# An antibody Fv against the CBS domain of rat H(+)/Cl(-) exchange transporter 3

The binder covers a surface of the rat H(+)/Cl(-) exchange transporter 3 CBS domain where a largely nonpolar stretch of strand runs into a helix bearing both charged and aliphatic side chains.

Target sequence: MRPRRSDPPLAVLTQDNMTVDDIENMINETSYNGFPVIMSKESQRLVGFALRRDLTIAIESARKK

Starting Fv: VH: QVQLVQSGAEVKKPGASVKVSCKASGYNITVHNLNWMRQAPGQGLEWMGWIIPVVGLITYADKFQGRVTFTLDTSISTAYMELSRLRSDDTAVYYCARRAYDENGGVFIDIWGQGTLVTVSS VL: DVVMTQSPLSLPVTLGQPASISCRSSQSLSKKYNPNALHWYLQKPGQSPQLLIYEVSNRFSGVPDRFSGSGSGTDFTLKISRVEAEDVGVYYCMQDLQLPFTFGQGTKLEIK

A model of the two together, with the target as the first chain:
Amino acid sequence: MRPRRSDPPLAVLTQDNMTVDDIENMINETSYNGFPVIMSKESQRLVGFALRRDLTIAIESARKK
Amino acid sequence: QVQLVQSGAEVKKPGASVKVSCKASGYNITVHNLNWMRQAPGQGLEWMGWIIPVVGLITYADKFQGRVTFTLDTSISTAYMELSRLRSDDTAVYYCARRAYDENGGVFIDIWGQGTLVTVSS
Amino acid sequence: DVVMTQSPLSLPVTLGQPASISCRSSQSLSKKYNPNALHWYLQKPGQSPQLLIYEVSNRFSGVPDRFSGSGSGTDFTLKISRVEAEDVGVYYCMQDLQLPFTFGQGTKLEIK
């Protein structure tokens, strides 16, 4: 239980190398309401935006199974 | 103008499978989550699951786990729901529905497809 | 699963009169990052559901101001200040606090 309000310059999820643990860690370590999603670290192409609310809902459902 | 257009009605026998398509226009299908619901004749709405396309997460409601598969073909902006081992109580109208967000922080299921009647009968 | 209970299930109303629909959830529909996880839909005869009110009290775009939502915790209300003929249909509350998302049983509004 160590919440951080912001620390990395950009809290970004990467489409080509992302796990449920990566998403859960980002949620637990930040308080942002959403996360930019890029295609890869190399391309930096923005492909979308993932909401904390929905990621949290999905992960909580997955972990309770 | 945002639309979800679904494939036409289907009549199936018990034990068969059905695959319903849902084509998105007017928005990028990868930006917003897509839900699937169904409604048996004269009854209420039941959530079947969703896709969060941007991160590739899919959740199926426990009731349908093992019988339903959601897929997405972004090249033609089309989502699919396939339900296998059909039973007569799977007779329902099936809906796809977009879960969107706006710049004010609102999150809501705002656009529904027109529905696809699937009838399962002997 | 969160159980959503609506009342009444059948609501005959005279044109021009107010209507009120109650929705109760089996647990609070509020969390830190999802504080108002209750929404209202109308399904007109022969149509798909349409969003009326999101996050308890916000009217969706194009929804007339005669529709309003209120409530908190486990008790929520949809009100129609003056019922019009186009308001006929089945009203559903829905929670999106947790999966599976769940709907109330529906309230059928009819003009008597």
């Amino acid at each position: 239980m160590r919440p951080r309000r912001s620390d990395p310059p950009l809290a970004v999820l990467t489409q080509d190398n992302m796990t449920v643990d990566d998403i859960e860690n980002m949620i637990n370590e930040t308080s942002y309401n959403g996360f930019p999603v890029i295609m890869s670290k190399e391309s930096q192409r923005l492909v979308g935006f993932a909401l904390r609310r929905d990621l949290t809902i999905a992960i909580e459902s997955a972990r309770k199974k | 103008q945002v639309q979800l257009v679904q494939s036409g009605a289907e009549v199936k026998k018990p034990g068969a499978s059905v695959k319903v398509s849902c084509k998105a226009s007017g928005y990028n299908i990868t930006v917003h989550n897509l839900n699937w619901m169904r409604q048996a004749p004269g009854q209420g709405l039941e959530w079947m699951g969703w896709i969060i396309p941007v991160v590739g997460l899919i959740t199926y409601a426990d009731k349908f786990q093992g019988r339903v598969t959601f897929t997405l073909d972004t090249s033609i902006s089309t989502a699919y729901m396939e339900l296998s081992r059909l039973r007569s109580d799977d007779t329902a109208v099936y809906y796809c529905a977009r879960r969107a967000y706006d710049e004010n922080g609102g999150v809501f299921i705002d656009i529904w497809g027109q529905g696809t009647l699937v009838t399962v009968s002997s | 699963d969160v159980v959503m209970t609506q009342s009444p299930l059948s609501l005959p109303v005279t044109l021009g009169q107010p209507a009120s629909i109650s929705c109760r959830s089996s647990q609070s529909l509020s969390k830190k990052y999802n504080p108002n996880a209750l929404h209202w839909y109308l399904q007109k005869p022969g149509q798909s559901p349409q969003l009326l009110i999101y996050e308890v009290s916000n009217r969706f775009s194009g929804v007339p101001d005669r529709f309003s939502g209120s409530g908190s915790g486990t008790d929520f209300t949809l009100k129609i200040s003056r019922v019009e003929a186009e308001d006929v249909g089945v009203y559903y509350c829905m929670q999106d606090l947790q999966l599976p998302f769940t709907f109330g049983q529906g309230t059928k509004l009819e003009i008597k």

Every gain, loss and neutral effect described here, like every structure, is a computational estimate rather than a measurement. Numbering is sequential along each chain and follows no antibody scheme. Binder residues carry the prefix VH or VL, and unprefixed residues belong to the target. Each candidate is built on the running best, initially the starting Fv, and compared with it.

## CDR-L1 and CDR-H2 on the helix and strands

Candidate 1 changes VL tyrosine 33 to asparagine. The tyrosine rests against Arg52 and has a backbone hydrogen bond to Arg53. Predicted binding is essentially unchanged, and the starting Fv stays. VL Asn33 only grazes Arg53, but VL Asn34 gains a hydrogen bond to that arginine, which may help offset the lost ring.

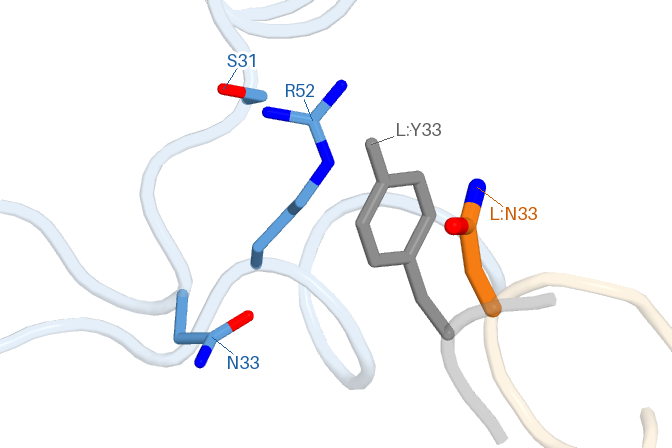
VL tyrosine 33 (gray) to asparagine (orange), with target Ser31, Asn33 and Arg52 in blue. Each close-up shows one of several predicted models, with close polar atoms joined by dashes; only those that persist from model to model count as bonds in the text.

Candidate 2 combines VH valine 55 to aspartate, VH leucine 57 to valine and VL tyrosine 33 to leucine. VH Val55 contacts Met18, VH Leu57 skims Ile23, Leu55 and Ala58, and VL Tyr33 lies on Arg52. The candidate is far inferior by the score and is dropped. No reliable binding arrangement emerges. A carboxylate among nonpolar residues is a plausible cause, though the substitutions cannot be separated.

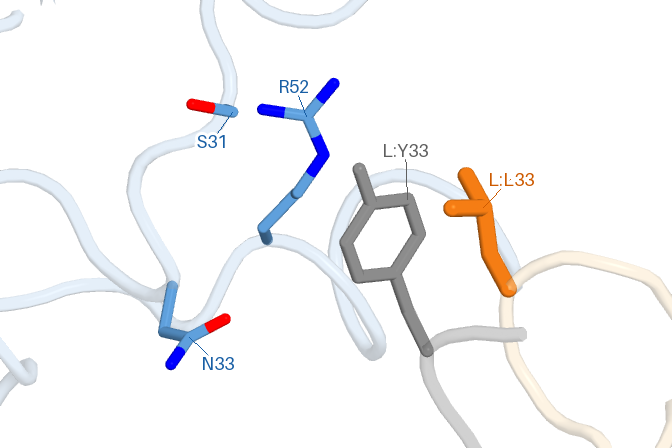
VL tyrosine 33 to leucine, beside target Ser31, Asn33 and Arg52.

Candidate 3 changes VH valine 54 to threonine, VH glycine 105 to leucine and VL lysine 32 to tyrosine. VH Val54 sits against Val37, Val47, Gly48 and Ala50, with a backbone hydrogen bond to Gln15. The glycine brushes Arg53, and the lysine has no lasting contact. The prediction is that this is probably a weaker binder, so it is set aside. VH Thr54 hydrogen-bonds to the Phe49 backbone but leaves Val47 and Ala50, and neither of the other new side chains engages. VL Tyr33 also shifts from Arg52 and Arg53 to Thr56. Either disturbance could be responsible.

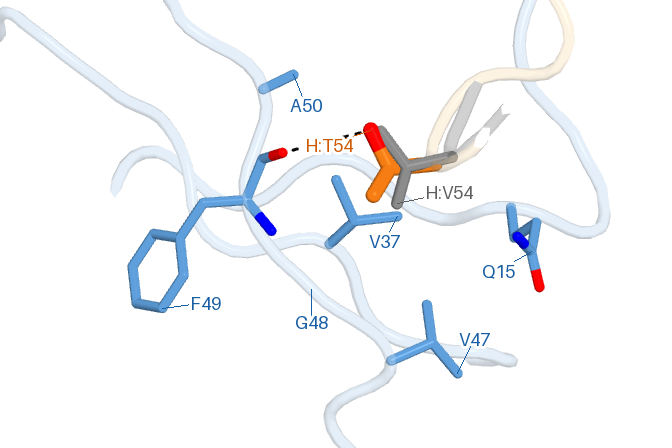
VH valine 54 to threonine, among target Gln15, Val37, Val47, Gly48, Phe49 and Ala50.

Candidate 4 changes VH leucine 57 to phenylalanine, VH phenylalanine 108 to tyrosine and VL tyrosine 33 to phenylalanine. VH Leu57 only just reaches Ile23, Leu55 and Ala58, VH Phe108 has no regular target partner, and VL Tyr33 engages Arg52 and Arg53. Together the substitutions are predicted to stabilize the complex, and all enter the running best. VH Phe57 settles against Val20, Ile23 and Leu55, while VL Phe33 keeps the tyrosine's contacts and adds Ser31. VH Tyr108 stays off the target, and VH Tyr60 gains a backbone hydrogen bond to Lys65. The ring of VH Phe57 plausibly fills a hydrophobic patch that leucine covers poorly, although this candidate does not isolate it.

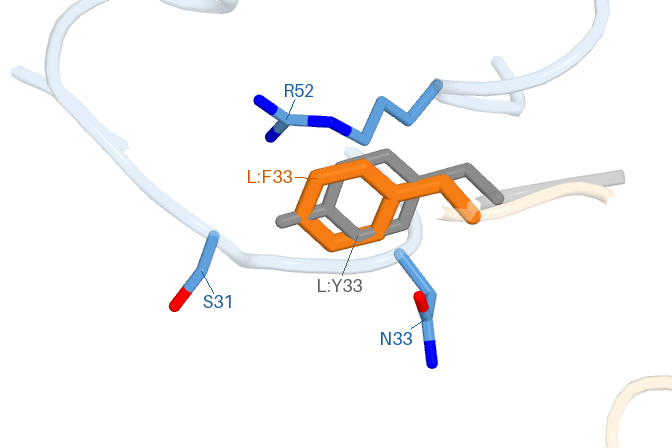
VL tyrosine 33 to phenylalanine, beside target Ser31, Asn33 and Arg52.

Candidate 5 changes VH isoleucine 52 to alanine, VH valine 54 to threonine and VL phenylalanine 33 to tyrosine. The isoleucine leans on Asp54, the valine on the strands, and the phenylalanine on Ser31 and Arg52. It is expected to be a weaker binder and is not kept. VH Ala52 falls short of the target, VH Thr54 again gives up nonpolar contacts, and the hydrogen bond from VH Asn33 to Asp54 disappears. Looser CDR-H2 packing is a likely explanation, with no single substitution clearly to blame.

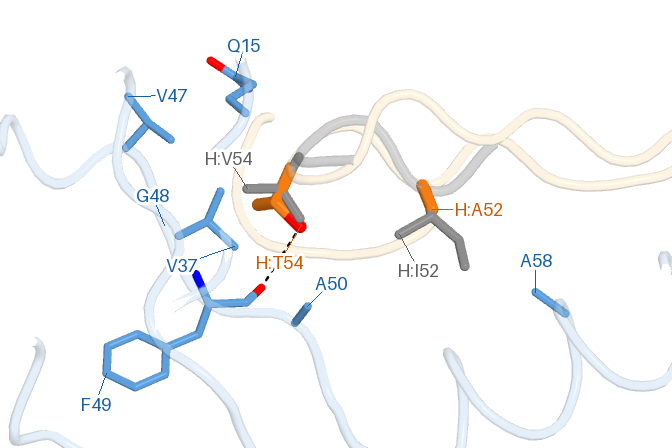
VH valine 54 to threonine and VH isoleucine 52 to alanine, with target Gln15, Val37, Val47 through Ala50, and Ala58.

## CDR-H3 and the light-chain loops

Candidate 6 pairs VH glycine 105 to leucine with VL leucine 97 to valine. The old residues lightly touch Arg53 and Ile57, respectively. The pair is superior by the score and joins the running best. VH Leu105 now reaches Asn33 and Leu51, VL Val97 still only grazes Ile57, and VL Phe33 loses its backbone hydrogen bond to Arg53. Replacing a flexible glycine may steady CDR-H3, but the VL substitution could also contribute.

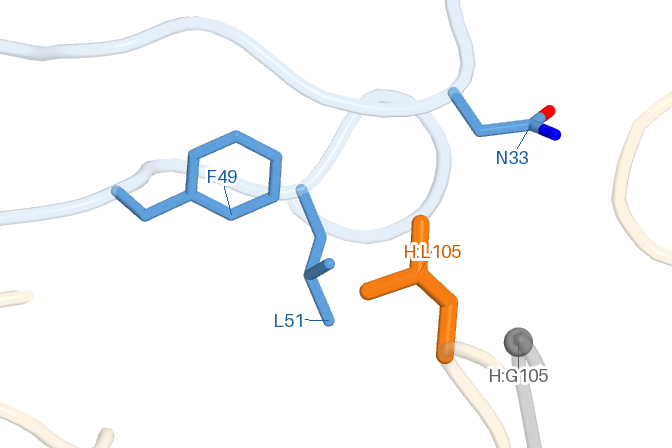
VH glycine 105 to leucine, with target Asn33, Phe49 and Leu51.

Candidate 7 changes VH asparagine 104 to aspartate, at a position with no persistent target contact. This is predicted to destabilize the complex slightly and is discarded. The aspartate finds no partner either, while nearby VH Tyr101 loses Phe49 and VH Leu105 loses Asn33. The added charge may act indirectly by shifting the loop.

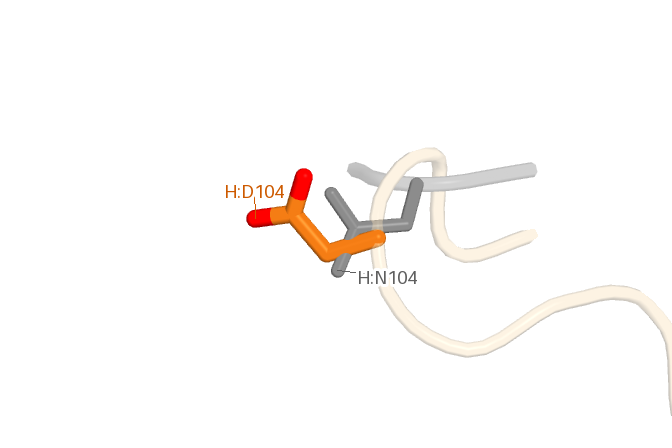
VH asparagine 104 to aspartate, with no target residue near enough to draw.

Candidate 8 changes only VL phenylalanine 33 to tyrosine, where the ring lies against Ser31 and Arg52. The two versions are level by the score, so phenylalanine stays. Tyrosine makes the same contacts, suggesting that its hydroxyl matters little here.

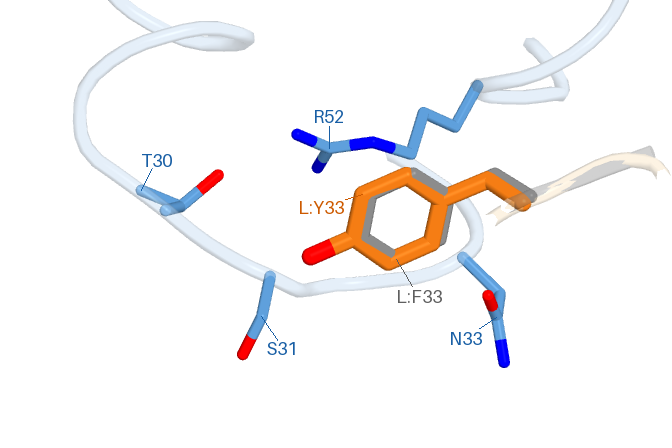
VL phenylalanine 33 to tyrosine, with target Thr30, Ser31, Asn33 and Arg52.

Candidate 9 combines VH leucine 105 to glutamate with VL phenylalanine 33 to tyrosine. The leucine contacts Asn33 and Leu51, and the ring Ser31 and Arg52. It is expected to bind about as well, and the running best stands. The tyrosine keeps the ring's contacts, but VH Glu105 has no settled partner. New contacts elsewhere, including VH Phe57 with Ile59, may compensate, or the leucine's packing may simply be worth little.

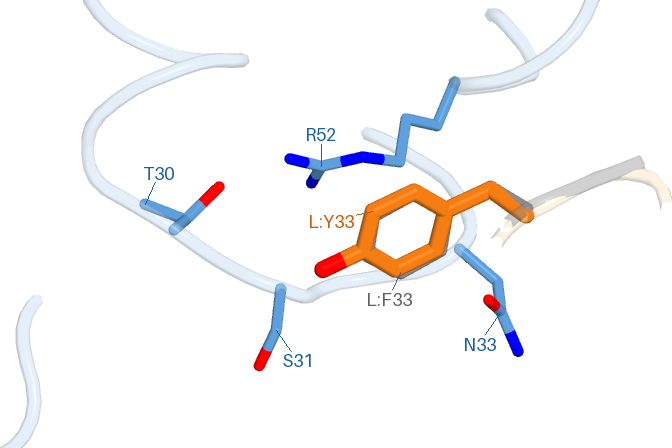
VL phenylalanine 33 to tyrosine in candidate 9, near target Thr30, Ser31, Asn33 and Arg52.

Candidate 10 changes VH leucine 34 to methionine, VL lysine 31 to glutamate and VL phenylalanine 33 to tyrosine. The leucine is off the interface, the lysine forms a salt bridge with Glu60, and the ring covers Ser31 and Arg52. The predicted effect is neutral, and nothing is carried forward. The ring contacts persist, while neither VH Met34 nor VL Glu31 holds the target. The salt bridge therefore appears dispensable, as solvent-exposed ion pairs often are.

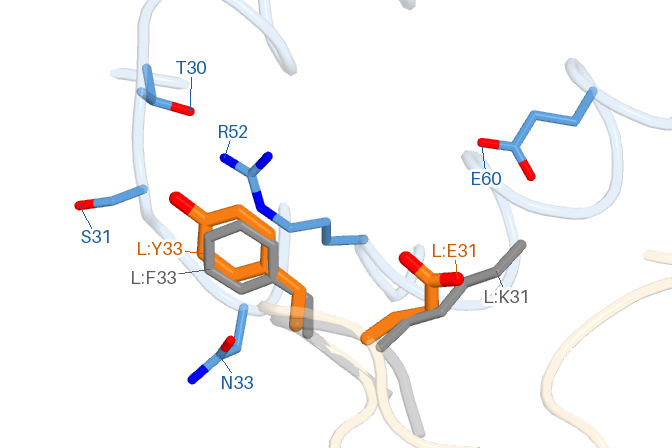
VL phenylalanine 33 to tyrosine and VL lysine 31 to glutamate, with target Thr30, Ser31, Asn33, Arg52 and Glu60.

## CDR-H2 and the charged face of the helix

Candidate 11 changes VH proline 53 to threonine. The proline makes only glancing contact with Gln15. The candidate is slightly inferior by the score, and proline is retained. The threonine does not engage the target, and packing is lost between VH Val55 and Leu55, VH Val107 and Leu51, and VL Phe101 and Ile57, despite some gains elsewhere. Proline's restricted backbone may help hold CDR-H2 in shape.

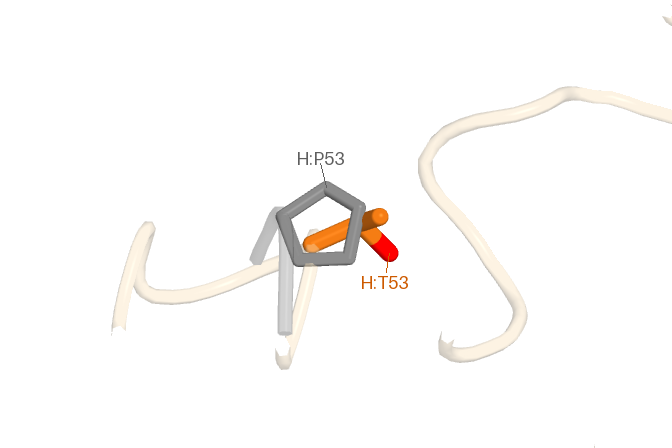
VH proline 53 to threonine, with no target residue close enough to show.

Candidate 12 changes VH valine 55 to leucine, VL glutamate 55 to tyrosine and VL glutamine 98 to tryptophan. The valine now rests on Leu55, the glutamate forms a salt bridge with Arg53, and the glutamine skims Ile57 and Lys64. This is expected to be a far weaker binder and is rejected. The modelled complex is too uncertain to read contacts from. Removing a countercharge for Arg53, crowding the interface with larger side chains, or both could explain the drop.

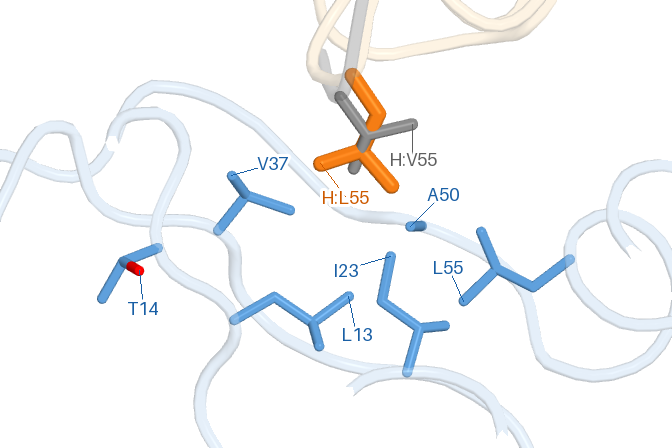
VH valine 55 to leucine, among target Leu13, Thr14, Ile23, Val37, Ala50 and Leu55.

Candidate 13 pairs VL lysine 31 to histidine with VL asparagine 34 to lysine. The old lysine bridges to Glu60, and the asparagine lies against Arg53. Predicted stability hardly moves, and the running best is unchanged. VL His31 lets go of the target, while VL Lys34 takes over the Glu60 salt bridge and touches Ile57. CDR-L1 seems able to present this charge from either position.

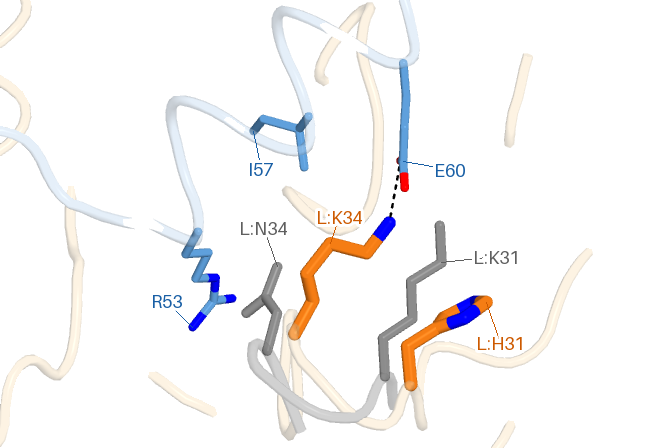
VL asparagine 34 to lysine and VL lysine 31 to histidine, with target Arg53, Ile57 and Glu60.

Candidate 14 changes VH phenylalanine 57 to leucine and VL phenylalanine 33 to tyrosine. The VH ring contacts Val20, Ile23 and Leu55, and the VL ring Ser31 and Arg52. The pair is predicted to destabilize the complex slightly and is not adopted. VH Leu57 keeps only Ile23, and VL Tyr33 only Arg52. Because the VL substitution alone is neutral in candidate 8, the loss points to VH position 57, where the larger ring likely covers the hydrophobic patch better.

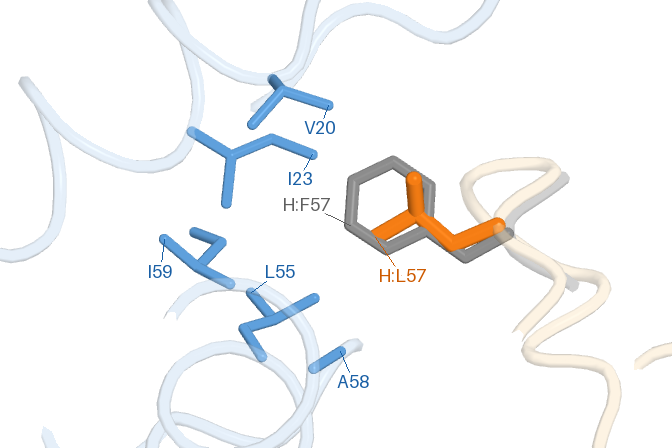
VH phenylalanine 57 to leucine, with target Val20, Ile23, Leu55, Ala58 and Ile59.

## CDR-H3, CDR-H1 and the interface rim

Candidate 15 changes VH leucine 105 to histidine, replacing the side chain that meets Asn33 and Leu51. It ties with the running best by the score, and leucine remains. The histidine forms no lasting contact, though VH Glu103 gains a salt bridge with Arg2. As with glutamate, the result suggests that this position does not require hydrophobic packing.

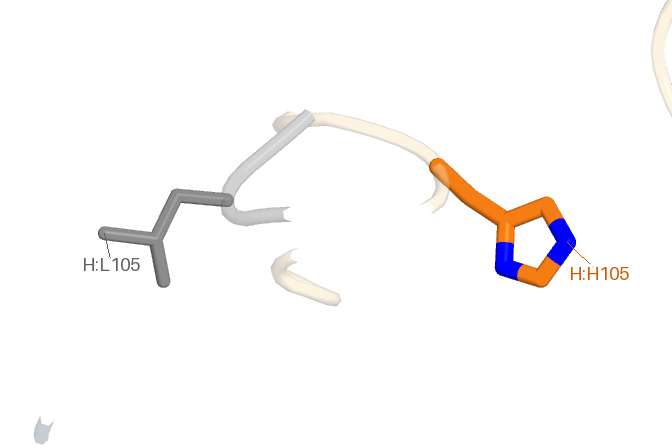
VH leucine 105 to histidine, with the old binder overlaid on the new pose and no target residue near enough to draw.

Candidate 16 changes VH asparagine 33 to serine. The asparagine hydrogen-bonds to Asp54. No appreciable change in binding is predicted, and the substitution is left behind. The shorter serine loses that bond, and VH Ile52 and VH Arg99 no longer press against Asp54. The salt bridge from VH Arg99 survives and may be enough to satisfy the aspartate.

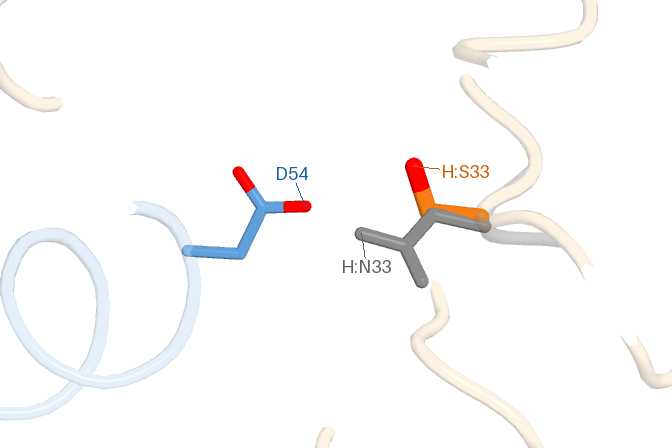
VH asparagine 33 to serine, beside target Asp54.

Candidate 17 changes VH glycine 106 to lysine. The glycine has no consistent contact with the target. The candidate is expected to be a stronger binder and becomes the running best. The contacts do not explain why: the lysine also stays clear of the target, while VH Tyr101 loses Phe49 and VH Val107 loses Leu51. An effect on CDR-H3 conformation or overall charge is possible.

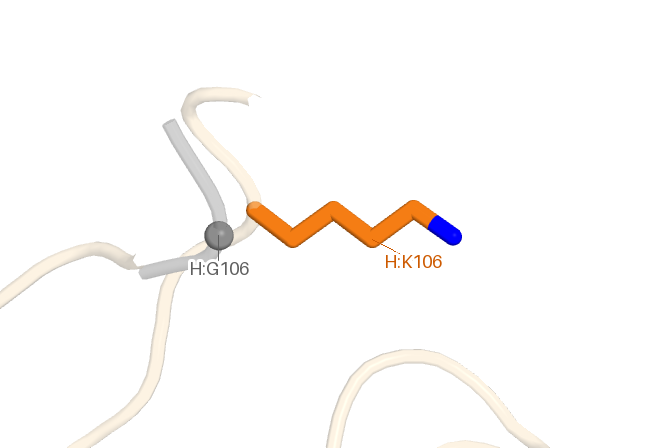
VH glycine 106 to lysine, with no target residue within drawing range.

Candidate 18 pairs VH leucine 34 to methionine with VL lysine 32 to glutamate. Neither old residue regularly touches the target. The result is about even by the score, so neither substitution is kept. The new side chains also stay off the interface, which probably accounts for the small effect. VH Val54 loses Val47, and VL Lys31 loses its Glu60 salt bridge, again at no evident cost.

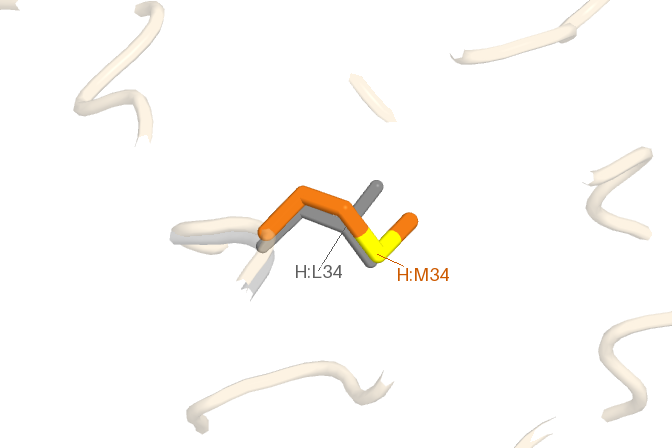
VH leucine 34 to methionine, with no target residue close enough to appear.

## The whole interface

The overall best is candidate 17, which is far superior to the starting Fv by the score, with a moderately confident predicted interface. Its new residues are VH Phe57, VH Leu105, VH Lys106, VH Tyr108, VL Phe33 and VL Val97.

Final Fv: VH: QVQLVQSGAEVKKPGASVKVSCKASGYNITVHNLNWMRQAPGQGLEWMGWIIPVVGFITYADKFQGRVTFTLDTSISTAYMELSRLRSDDTAVYYCARRAYDENLKVYIDIWGQGTLVTVSS VL: DVVMTQSPLSLPVTLGQPASISCRSSQSLSKKFNPNALHWYLQKPGQSPQLLIYEVSNRFSGVPDRFSGSGSGTDFTLKISRVEAEDVGVYYCMQDVQLPFTFGQGTKLEIK

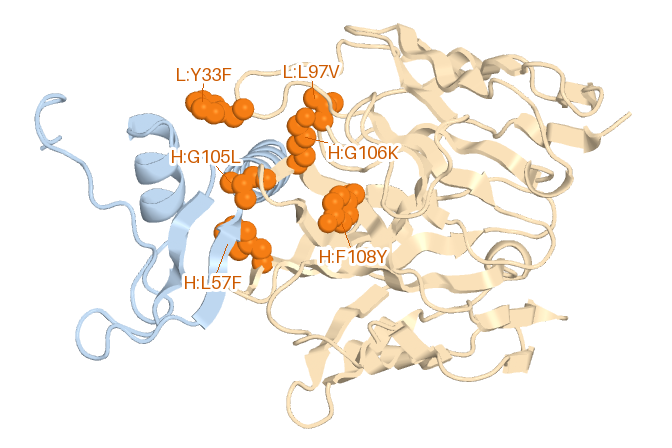
The final complex, with the target in pale blue, the binder in pale orange and the side chains that differ from the start as orange spheres.

The predictions favor a closely fitted, nonpolar CDR-H2: an aromatic ring at VH 57 against Val20, Ile23, Leu55 and Ile59, compact valines at VH 54 and VH 55, isoleucine at VH 52 and proline at VH 53. Along the target helix, the favored designs retain VH Arg99 opposite Asp54 and VL Glu55 opposite Arg53, with VH Trp50, VL Leu99 and VL Phe101 around Ile57, although none of these is varied alone.

In CDR-H3, lysine is favored over glycine at VH 106 despite making no direct contact, while VH 105 accepts leucine, glutamate or histidine. VL 33 takes either phenylalanine or tyrosine, and asparagine is tolerated in the starting Fv. The Glu60 salt bridge and the VH Asn33 hydrogen bond appear optional.

The predictions weigh mildly against aspartate at VH 104, threonine at VH 53 and leucine at VH 57. They also disfavor the combinations containing threonine at VH 54. Most strongly, they argue against the combinations that put a charge at VH 55, or that add bulk there and at VL 98 while removing VL Glu55.